The starting design is a 67-residue minibinder: two helices joined by a loop, with a strongly acidic tail. The model finds no position on the target that it can trust for this chain, so no starting contact can be described with assurance. The target is gamma-soluble NSF attachment protein from the fluke Paragonimus westermani, possibly one domain of it. All structures and binding effects described here are computed predictions; none has been measured.

Target sequence: MGSVPEDVAELTCKAEKCLKTSFLKRTPDYNGAVEYYTKAALLCRNAKRLDASVELYQKVAELHFKLGSYFYCAKNYETAALIYKDLEQYEQMANLITKAGDLLRKAGSPDSAAYVYERAAK
Starting binder sequence: SKDEKELAAAKQLKSELIKYLQALEEDDNPENDDAYRTLKKALRAIERLIREAQEREDDEDDDDDDQ

Each mutant below is built on the parent sequence, meaning the best design so far.

The first mutant is Y20→F/E60→A. Y20 lies in the binder's helix 1 and E60 in helix 2, and neither has a dependable contact beforehand. What happens when the tyrosine loses its hydroxyl and the glutamate its charge?

Prediction: the modelled interface improves, and both swaps enter the parent sequence. F20 now packs against the target's R105, P110, A113 and Y117, while A60 has no lasting target contact. The purely hydrophobic ring probably suits this mostly nonpolar pocket, though the two swaps are not tested apart.

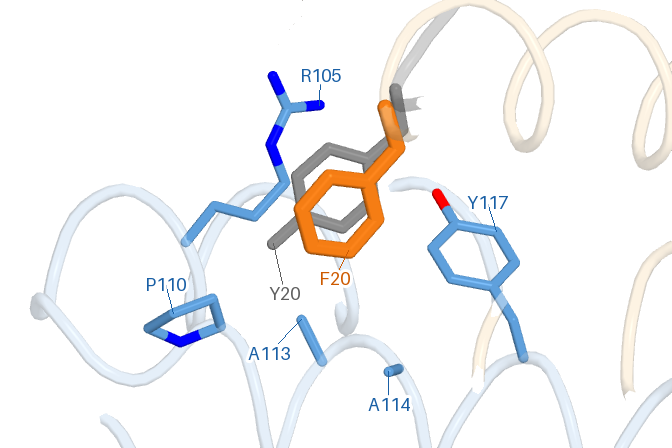
Y20→F in close-up, with the old side chain in gray, the new one in orange and target residues R105, P110, A113, A114 and Y117 in blue. Each close-up shows one of several predicted models, with close polar atoms joined by dashes; some don't hold up in repeat predictions, and the text doesn't count them.

Next comes A9→N/A35→E. In the parent sequence, A9 on helix 1 rests against the target's Y90. A35 on helix 2 packs against P110 and D111, and its backbone hydrogen-bonds to D111. Can both alanines give way to larger, polar residues?

Prediction: this mutant is predicted to bind far worse, and the parent sequence stands. The model no longer places either new residue reliably. A likely factor is the negative charge of E35 arriving near the target's D111, but the pair does not show how much each swap contributes.

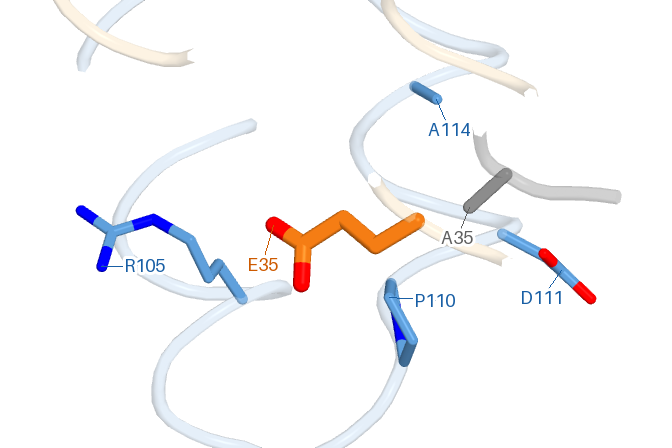
Close-up of A35→E, drawn with target residues R105, P110, D111 and A114.

L49, on helix 2, packs against the target's A121. What does L49→Q do, trading a greasy side chain for a polar one of similar length?

Prediction: predicted affinity increases by a large margin, and Q49 joins the parent sequence. Its side chain hydrogen-bonds to the backbone of A121. The likely reason is that a polar side chain is better suited to this spot than a greasy one.

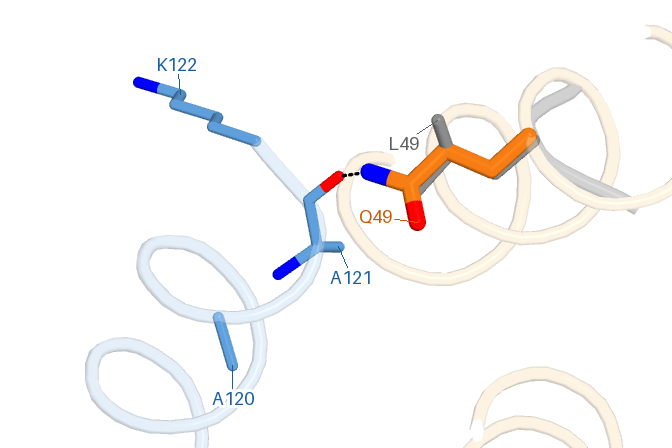
Close-up of L49→Q beside target residues A120, A121 and K122.

L39 sits on helix 2 and packs against the target's A114 and Y117. The mutant L39→M keeps the position hydrophobic but makes the side chain unbranched and more flexible. Is that a harmless exchange?

Prediction: the modelled interface deteriorates badly, so L39 stays. M39 still packs against A114 and Y117, while the binder's A42 loses its packing on Y117. That one loss hardly accounts for so large a drop, and the contacts offer no fuller explanation.

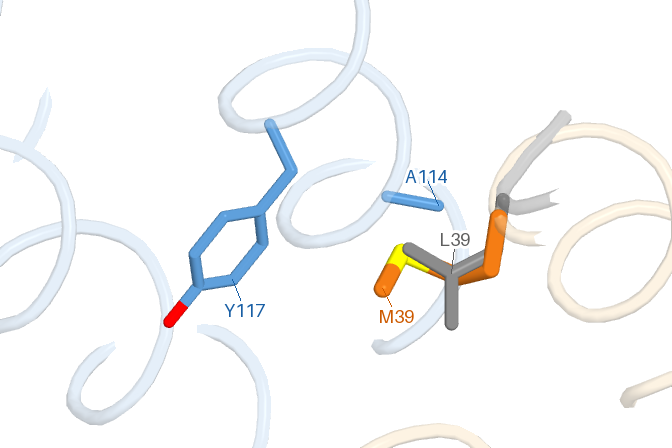
Close-up of L39→M with target residues A114 and Y117.

A10, on helix 1, has no lasting contact with the target. What does a large aromatic side chain do there, in the mutant A10→Y?

Prediction: it is predicted to strengthen binding, and Y10 is carried forward. The new ring packs against the target's M93. Its size probably lets it cover a hydrophobic side chain that alanine is too short to reach.

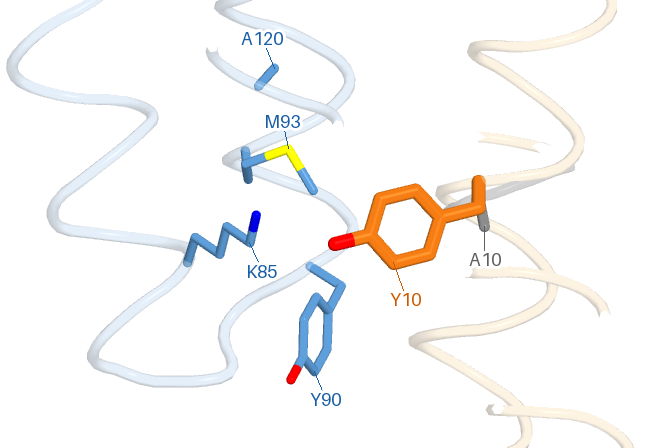
Close-up of A10→Y with target residues K85, Y90, M93 and A120.

Now take A23→S/A35→R. A23, on helix 1, only grazes the target's R105. A35 still packs against P110 and D111, with its backbone hydrogen bond to D111. Does a small polar group plus a positive charge help?

Prediction: predicted affinity decreases, and neither swap is kept. S23 does hydrogen-bond to R105, and R35 does form a salt bridge with D111 while packing on P110 and D111. However, the backbone hydrogen bond at position 35 disappears, and F20 loses its packing on Y117. Those losses may outweigh the new polar contacts, but the swaps are not separated here.

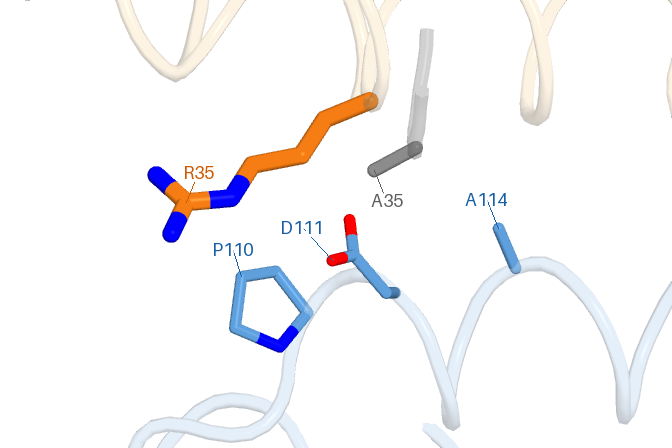
Close-up of A35→R, from the mutant that also carries A23→S, with target residues P110, D111 and A114.

Suppose A35→E is made alone, in the current parent sequence with Q49 and Y10 in place. The alanine's contacts are the same: packing on P110 and D111, and a backbone hydrogen bond to D111. How does glutamate fare?

Prediction: the mutant is predicted to bind worse, and A35 remains. E35 still packs on P110 and D111, but its negative charge lies close to that of D111, and the backbone hydrogen bond is gone. Repulsion between like charges is a plausible contributor.

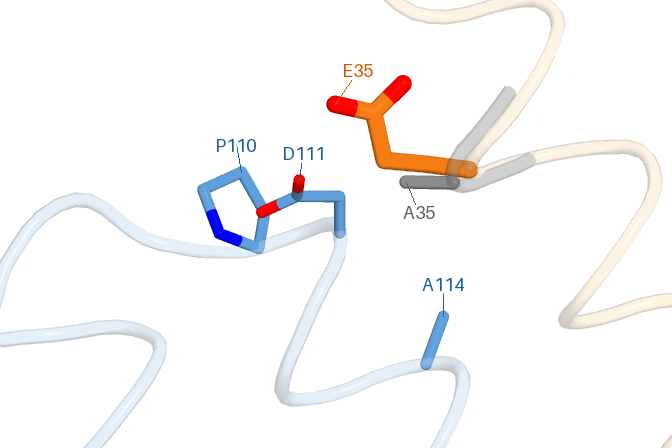
Close-up of A35→E as a single swap, with target residues P110, D111 and A114.

What of A35→R alone, without the change at position 23? The starting contacts with P110 and D111 are those just described, and arginine brings the charge opposite to that of D111.

Prediction: this too is predicted to weaken binding, and the parent sequence is unchanged. R35 packs on P110 and D111 and forms a salt bridge with D111, yet the backbone hydrogen bond is again absent. Since either charge does worse than alanine, small size probably matters more here than charge matching.

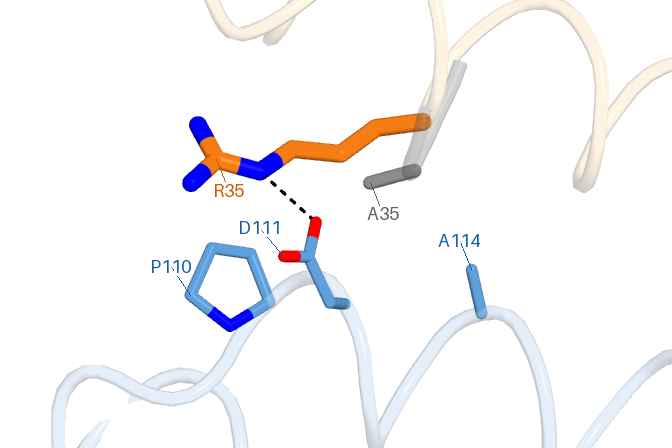
Close-up of A35→R as a single swap, with target residues P110, D111 and A114.

L13, on helix 1, packs against four target residues: M93, A94, I97 and Y117. What follows from L13→N, which puts a shorter, polar side chain among them?

Prediction: the modelled interface deteriorates sharply, and L13 is retained. N13 keeps only its packing on A94, and the binder's I46 also lets go of A121. A polar amide is probably a poor replacement for leucine in such a hydrophobic patch.

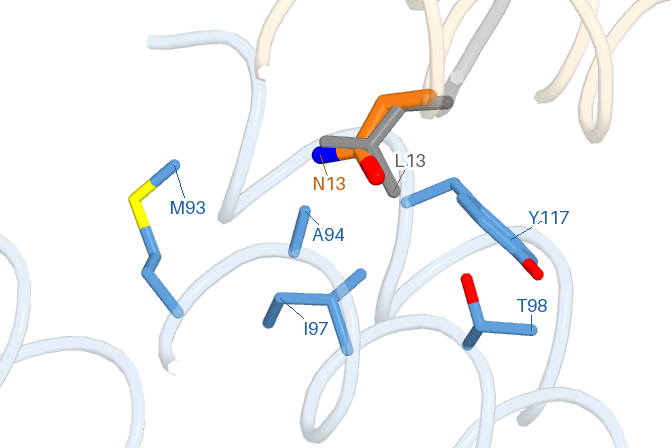
Close-up of L13→N with target residues M93, A94, I97, T98 and Y117.

Three swaps come together in F20→Y/L24→R/D34→N. F20 packs on R105, P110, A113 and Y117 of the target. L24, also on helix 1, has slight contact with P110, and D34, on helix 2, has slight contact with D111. Where does the balance fall?

Prediction: predicted affinity decreases, and all three swaps are dropped. Y20 keeps R105 and A113 but loses P110 and Y117. R24 still only brushes P110, while N34 gains packing and a hydrogen bond with D111. The lost packing around position 20 may be what costs most, though the combination cannot prove it.

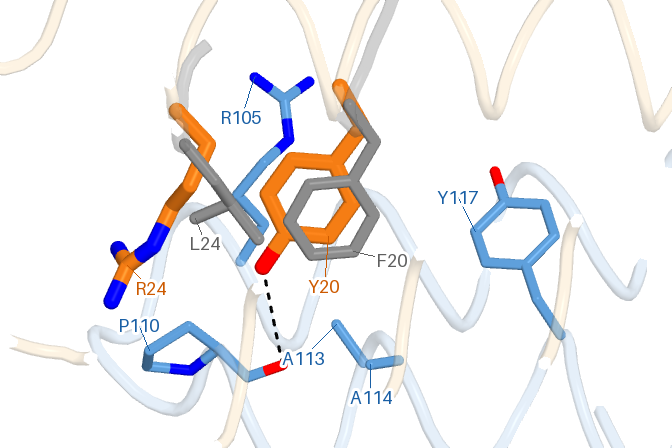
Close-up of F20→Y and L24→R with target residues R105, P110, A113, A114 and Y117.

Q49 now hydrogen-bonds through its side chain to the backbone of the target's A121. Does Q49→K, still polar but positively charged, hold its ground?

Prediction: the modelled interface is essentially unchanged, and Q49 stays in the parent sequence. K49 loses the hydrogen bond and sits near the target's K85, a like charge. Both changes look unfavorable, so the contacts do not explain the level result. It does suggest that the hydrogen bond is not indispensable.

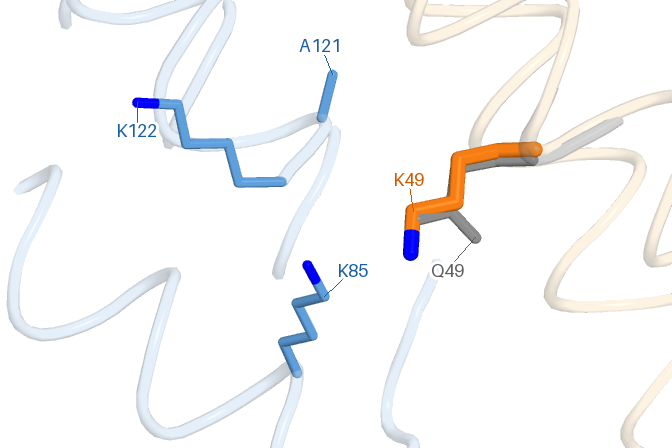
Close-up of Q49→K with target residues K85, A121 and K122.

The mutant A35→Y/A42→W puts two large aromatics on helix 2. A35 has its packing on P110 and D111 and its backbone hydrogen bond to D111; A42 packs on the target's Y117 and E118. Is there room for both rings?

Prediction: the mutant is predicted to bind worse and is set aside. The whole binder shifts. Y35 now packs on the target's Y70, L104, A107 and G108, and W42 on A74, E78, I97, A100 and L104. F20 gains T98, G101 and D102, but Q12 loses its hydrogen bond to N95 and L13 its packing on Y117. The rings are probably too bulky for the original fit, and their many new contacts do not make up for it.

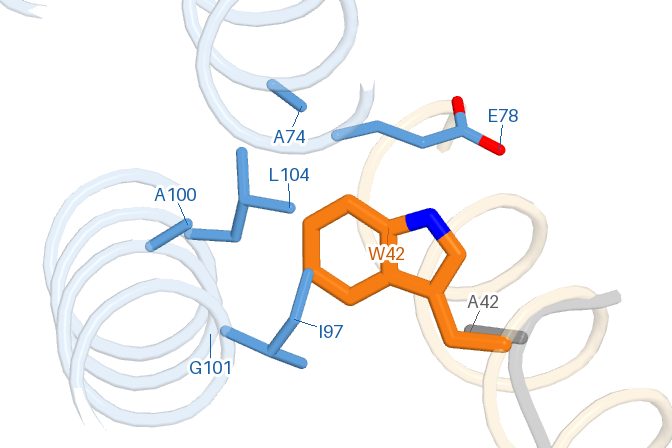
Close-up of A42→W, with the old binder laid onto the new pose and target residues A74, E78, I97, A100, G101 and L104.

N32 lies in the loop between the helices and has only a glancing contact with the target's P110. What does the hydrophobic swap N32→V bring?

Prediction: it is predicted to weaken binding, so N32 is kept. V32 meets P110 just as lightly as asparagine does, and the contacts give no reason for the decline.

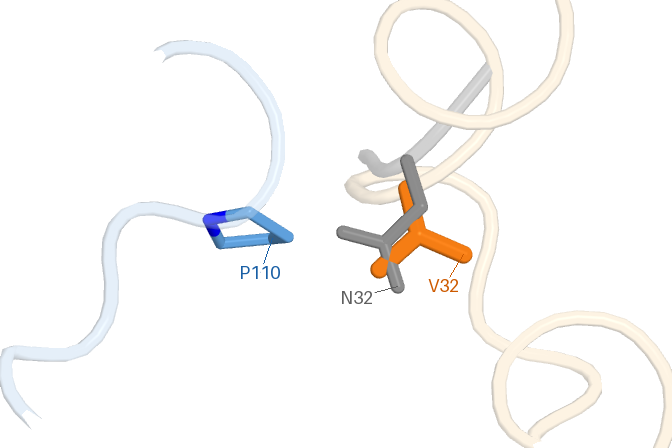
Close-up of N32→V with target residue P110.

Consider D34→K/T38→N, both on helix 2. D34 lightly touches the target's D111, while T38 packs on A114, Y115 and E118. What is the net effect of reversing one charge and changing a packed threonine?

Prediction: there is no real change in predicted affinity, and the parent sequence keeps D34 and T38. K34 packs on D111, but N38 has only faint contact with D111 and A114. Elsewhere, Y10 gains a hydrogen bond to the backbone of A120, F20 loses Y117, and I46 trades A121 for Y117. Gains and losses may cancel.

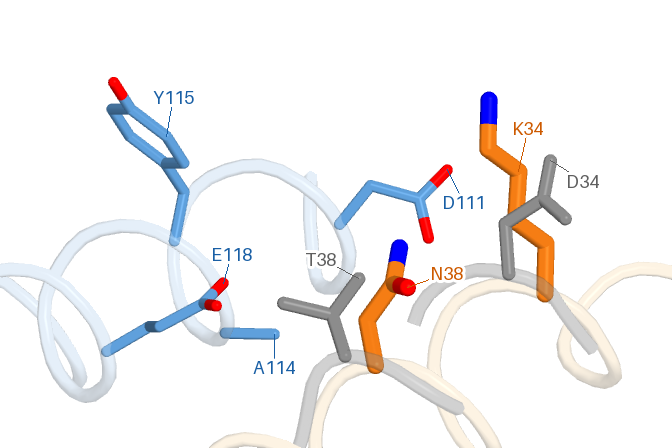
Close-up of D34→K and T38→N with target residues D111, A114, Y115 and E118.

S15, on helix 1, has no lasting target contact. Does S15→K, with its long, charged side chain, find one?

Prediction: the modelled interface stays about level, and S15 remains. K15 makes no lasting contact either, which fits a position that has little to do with the target.

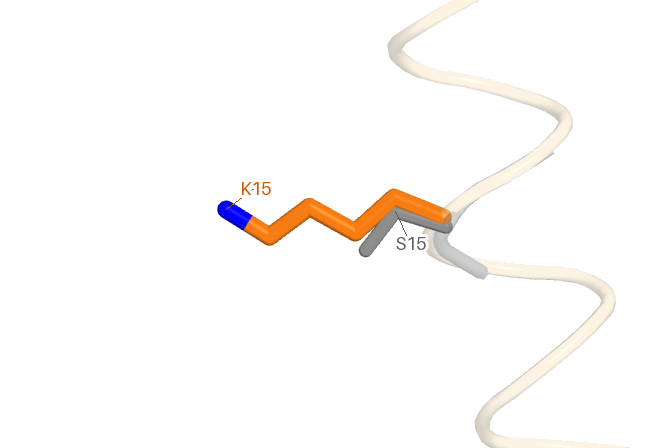
Close-up of S15→K, where no target residue is near enough to be drawn.

In Y10→F/E52→S, the first swap removes a hydroxyl from a ring packed on the target's M93, and the second removes a charge from a helix 2 residue without steady target contact. Does either matter?

Prediction: predicted affinity holds steady, and the parent sequence keeps Y10 and E52. F10 packs on M93 as before, and S52 touches nothing lasting. The aromatic ring probably matters more at position 10 than the hydroxyl does.

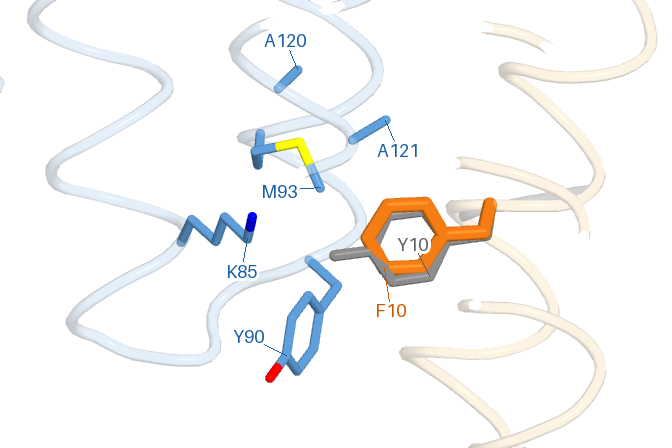
Close-up of Y10→F with target residues K85, Y90, M93, A120 and A121.

The mutant L17→A/A45→L/D63→R changes three positions at once. L17, on helix 1, packs on the target's Y117; A45, on helix 2, packs on A121; D63, farther along helix 2, has no steady target contact. What comes of shrinking one side chain, enlarging another and reversing a charge?

Prediction: the modelled interface improves, and all three swaps are adopted. A17 still packs on Y117 and L45 on A121, while R63 stays without a lasting contact. Y10 gains a hydrogen bond to the backbone of A120 and F20 gains packing on A114, though I46 loses A121. The larger L45 may offer A121 more hydrophobic surface, but the share of each swap is unknown.

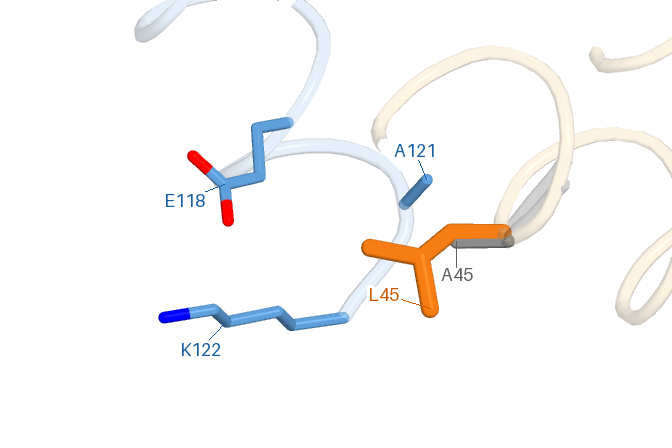
Close-up of A45→L with target residues E118, A121 and K122.

This last mutant is the overall best. It is predicted to bind far better than the starting design, and the model now places it with confidence. It carries A10→Y, L17→A, Y20→F, A45→L, L49→Q, E60→A and D63→R.

Final binder sequence: SKDEKELAAYKQLKSEAIKFLQALEEDDNPENDDAYRTLKKALRLIERQIREAQEREDDADDRDDDQ

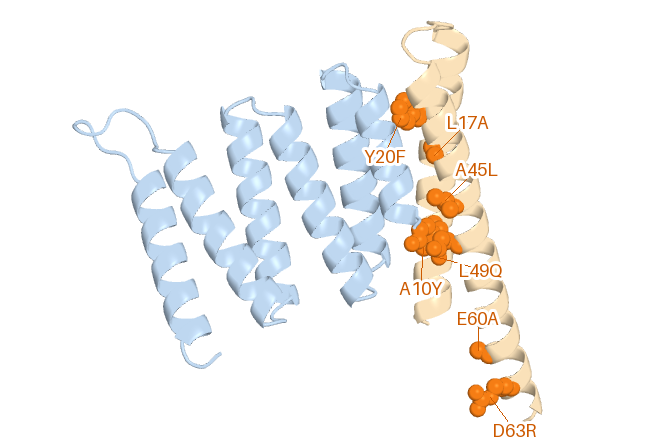
The whole final complex, with the target in pale blue, the binder in pale orange and the side chains that differ from the start as orange spheres.

What does this target want from a binder? The predictions favor a hydrophobic core facing its helices. Leucine at binder position 13 covers M93, A94, I97 and Y117, and asparagine there is predicted to be costly. Position 39 favors leucine over even methionine, for reasons the contacts leave open. Position 20 appears to favor phenylalanine over tyrosine against R105, P110, A113, A114 and Y117, although both comparisons include other swaps. Position 10 calls for an aromatic ring over M93, with tyrosine and phenylalanine seemingly interchangeable.

Position 35 should stay small: alanine packs on P110 and D111 and keeps its backbone hydrogen bond, while glutamate and arginine each do worse alone, and tyrosine does worse alongside W42. Alanine at 42 also looks prudent, though tryptophan is tried only in that pair. Near A121, position 49 favors a polar side chain over leucine, with glutamine and lysine about equal. Leucine at 45 and alanine at 17 belong to a favorable trio whose credit cannot be divided.

At the edges, the binder's K2 and K41 form modelled salt bridges with the target's E88 and E118, which makes them sensible to keep, though neither is tested. The things to avoid are polar groups in the hydrophobic core, bulk at position 35, and the assumption that a new salt bridge or a longer list of contacts must raise predicted affinity.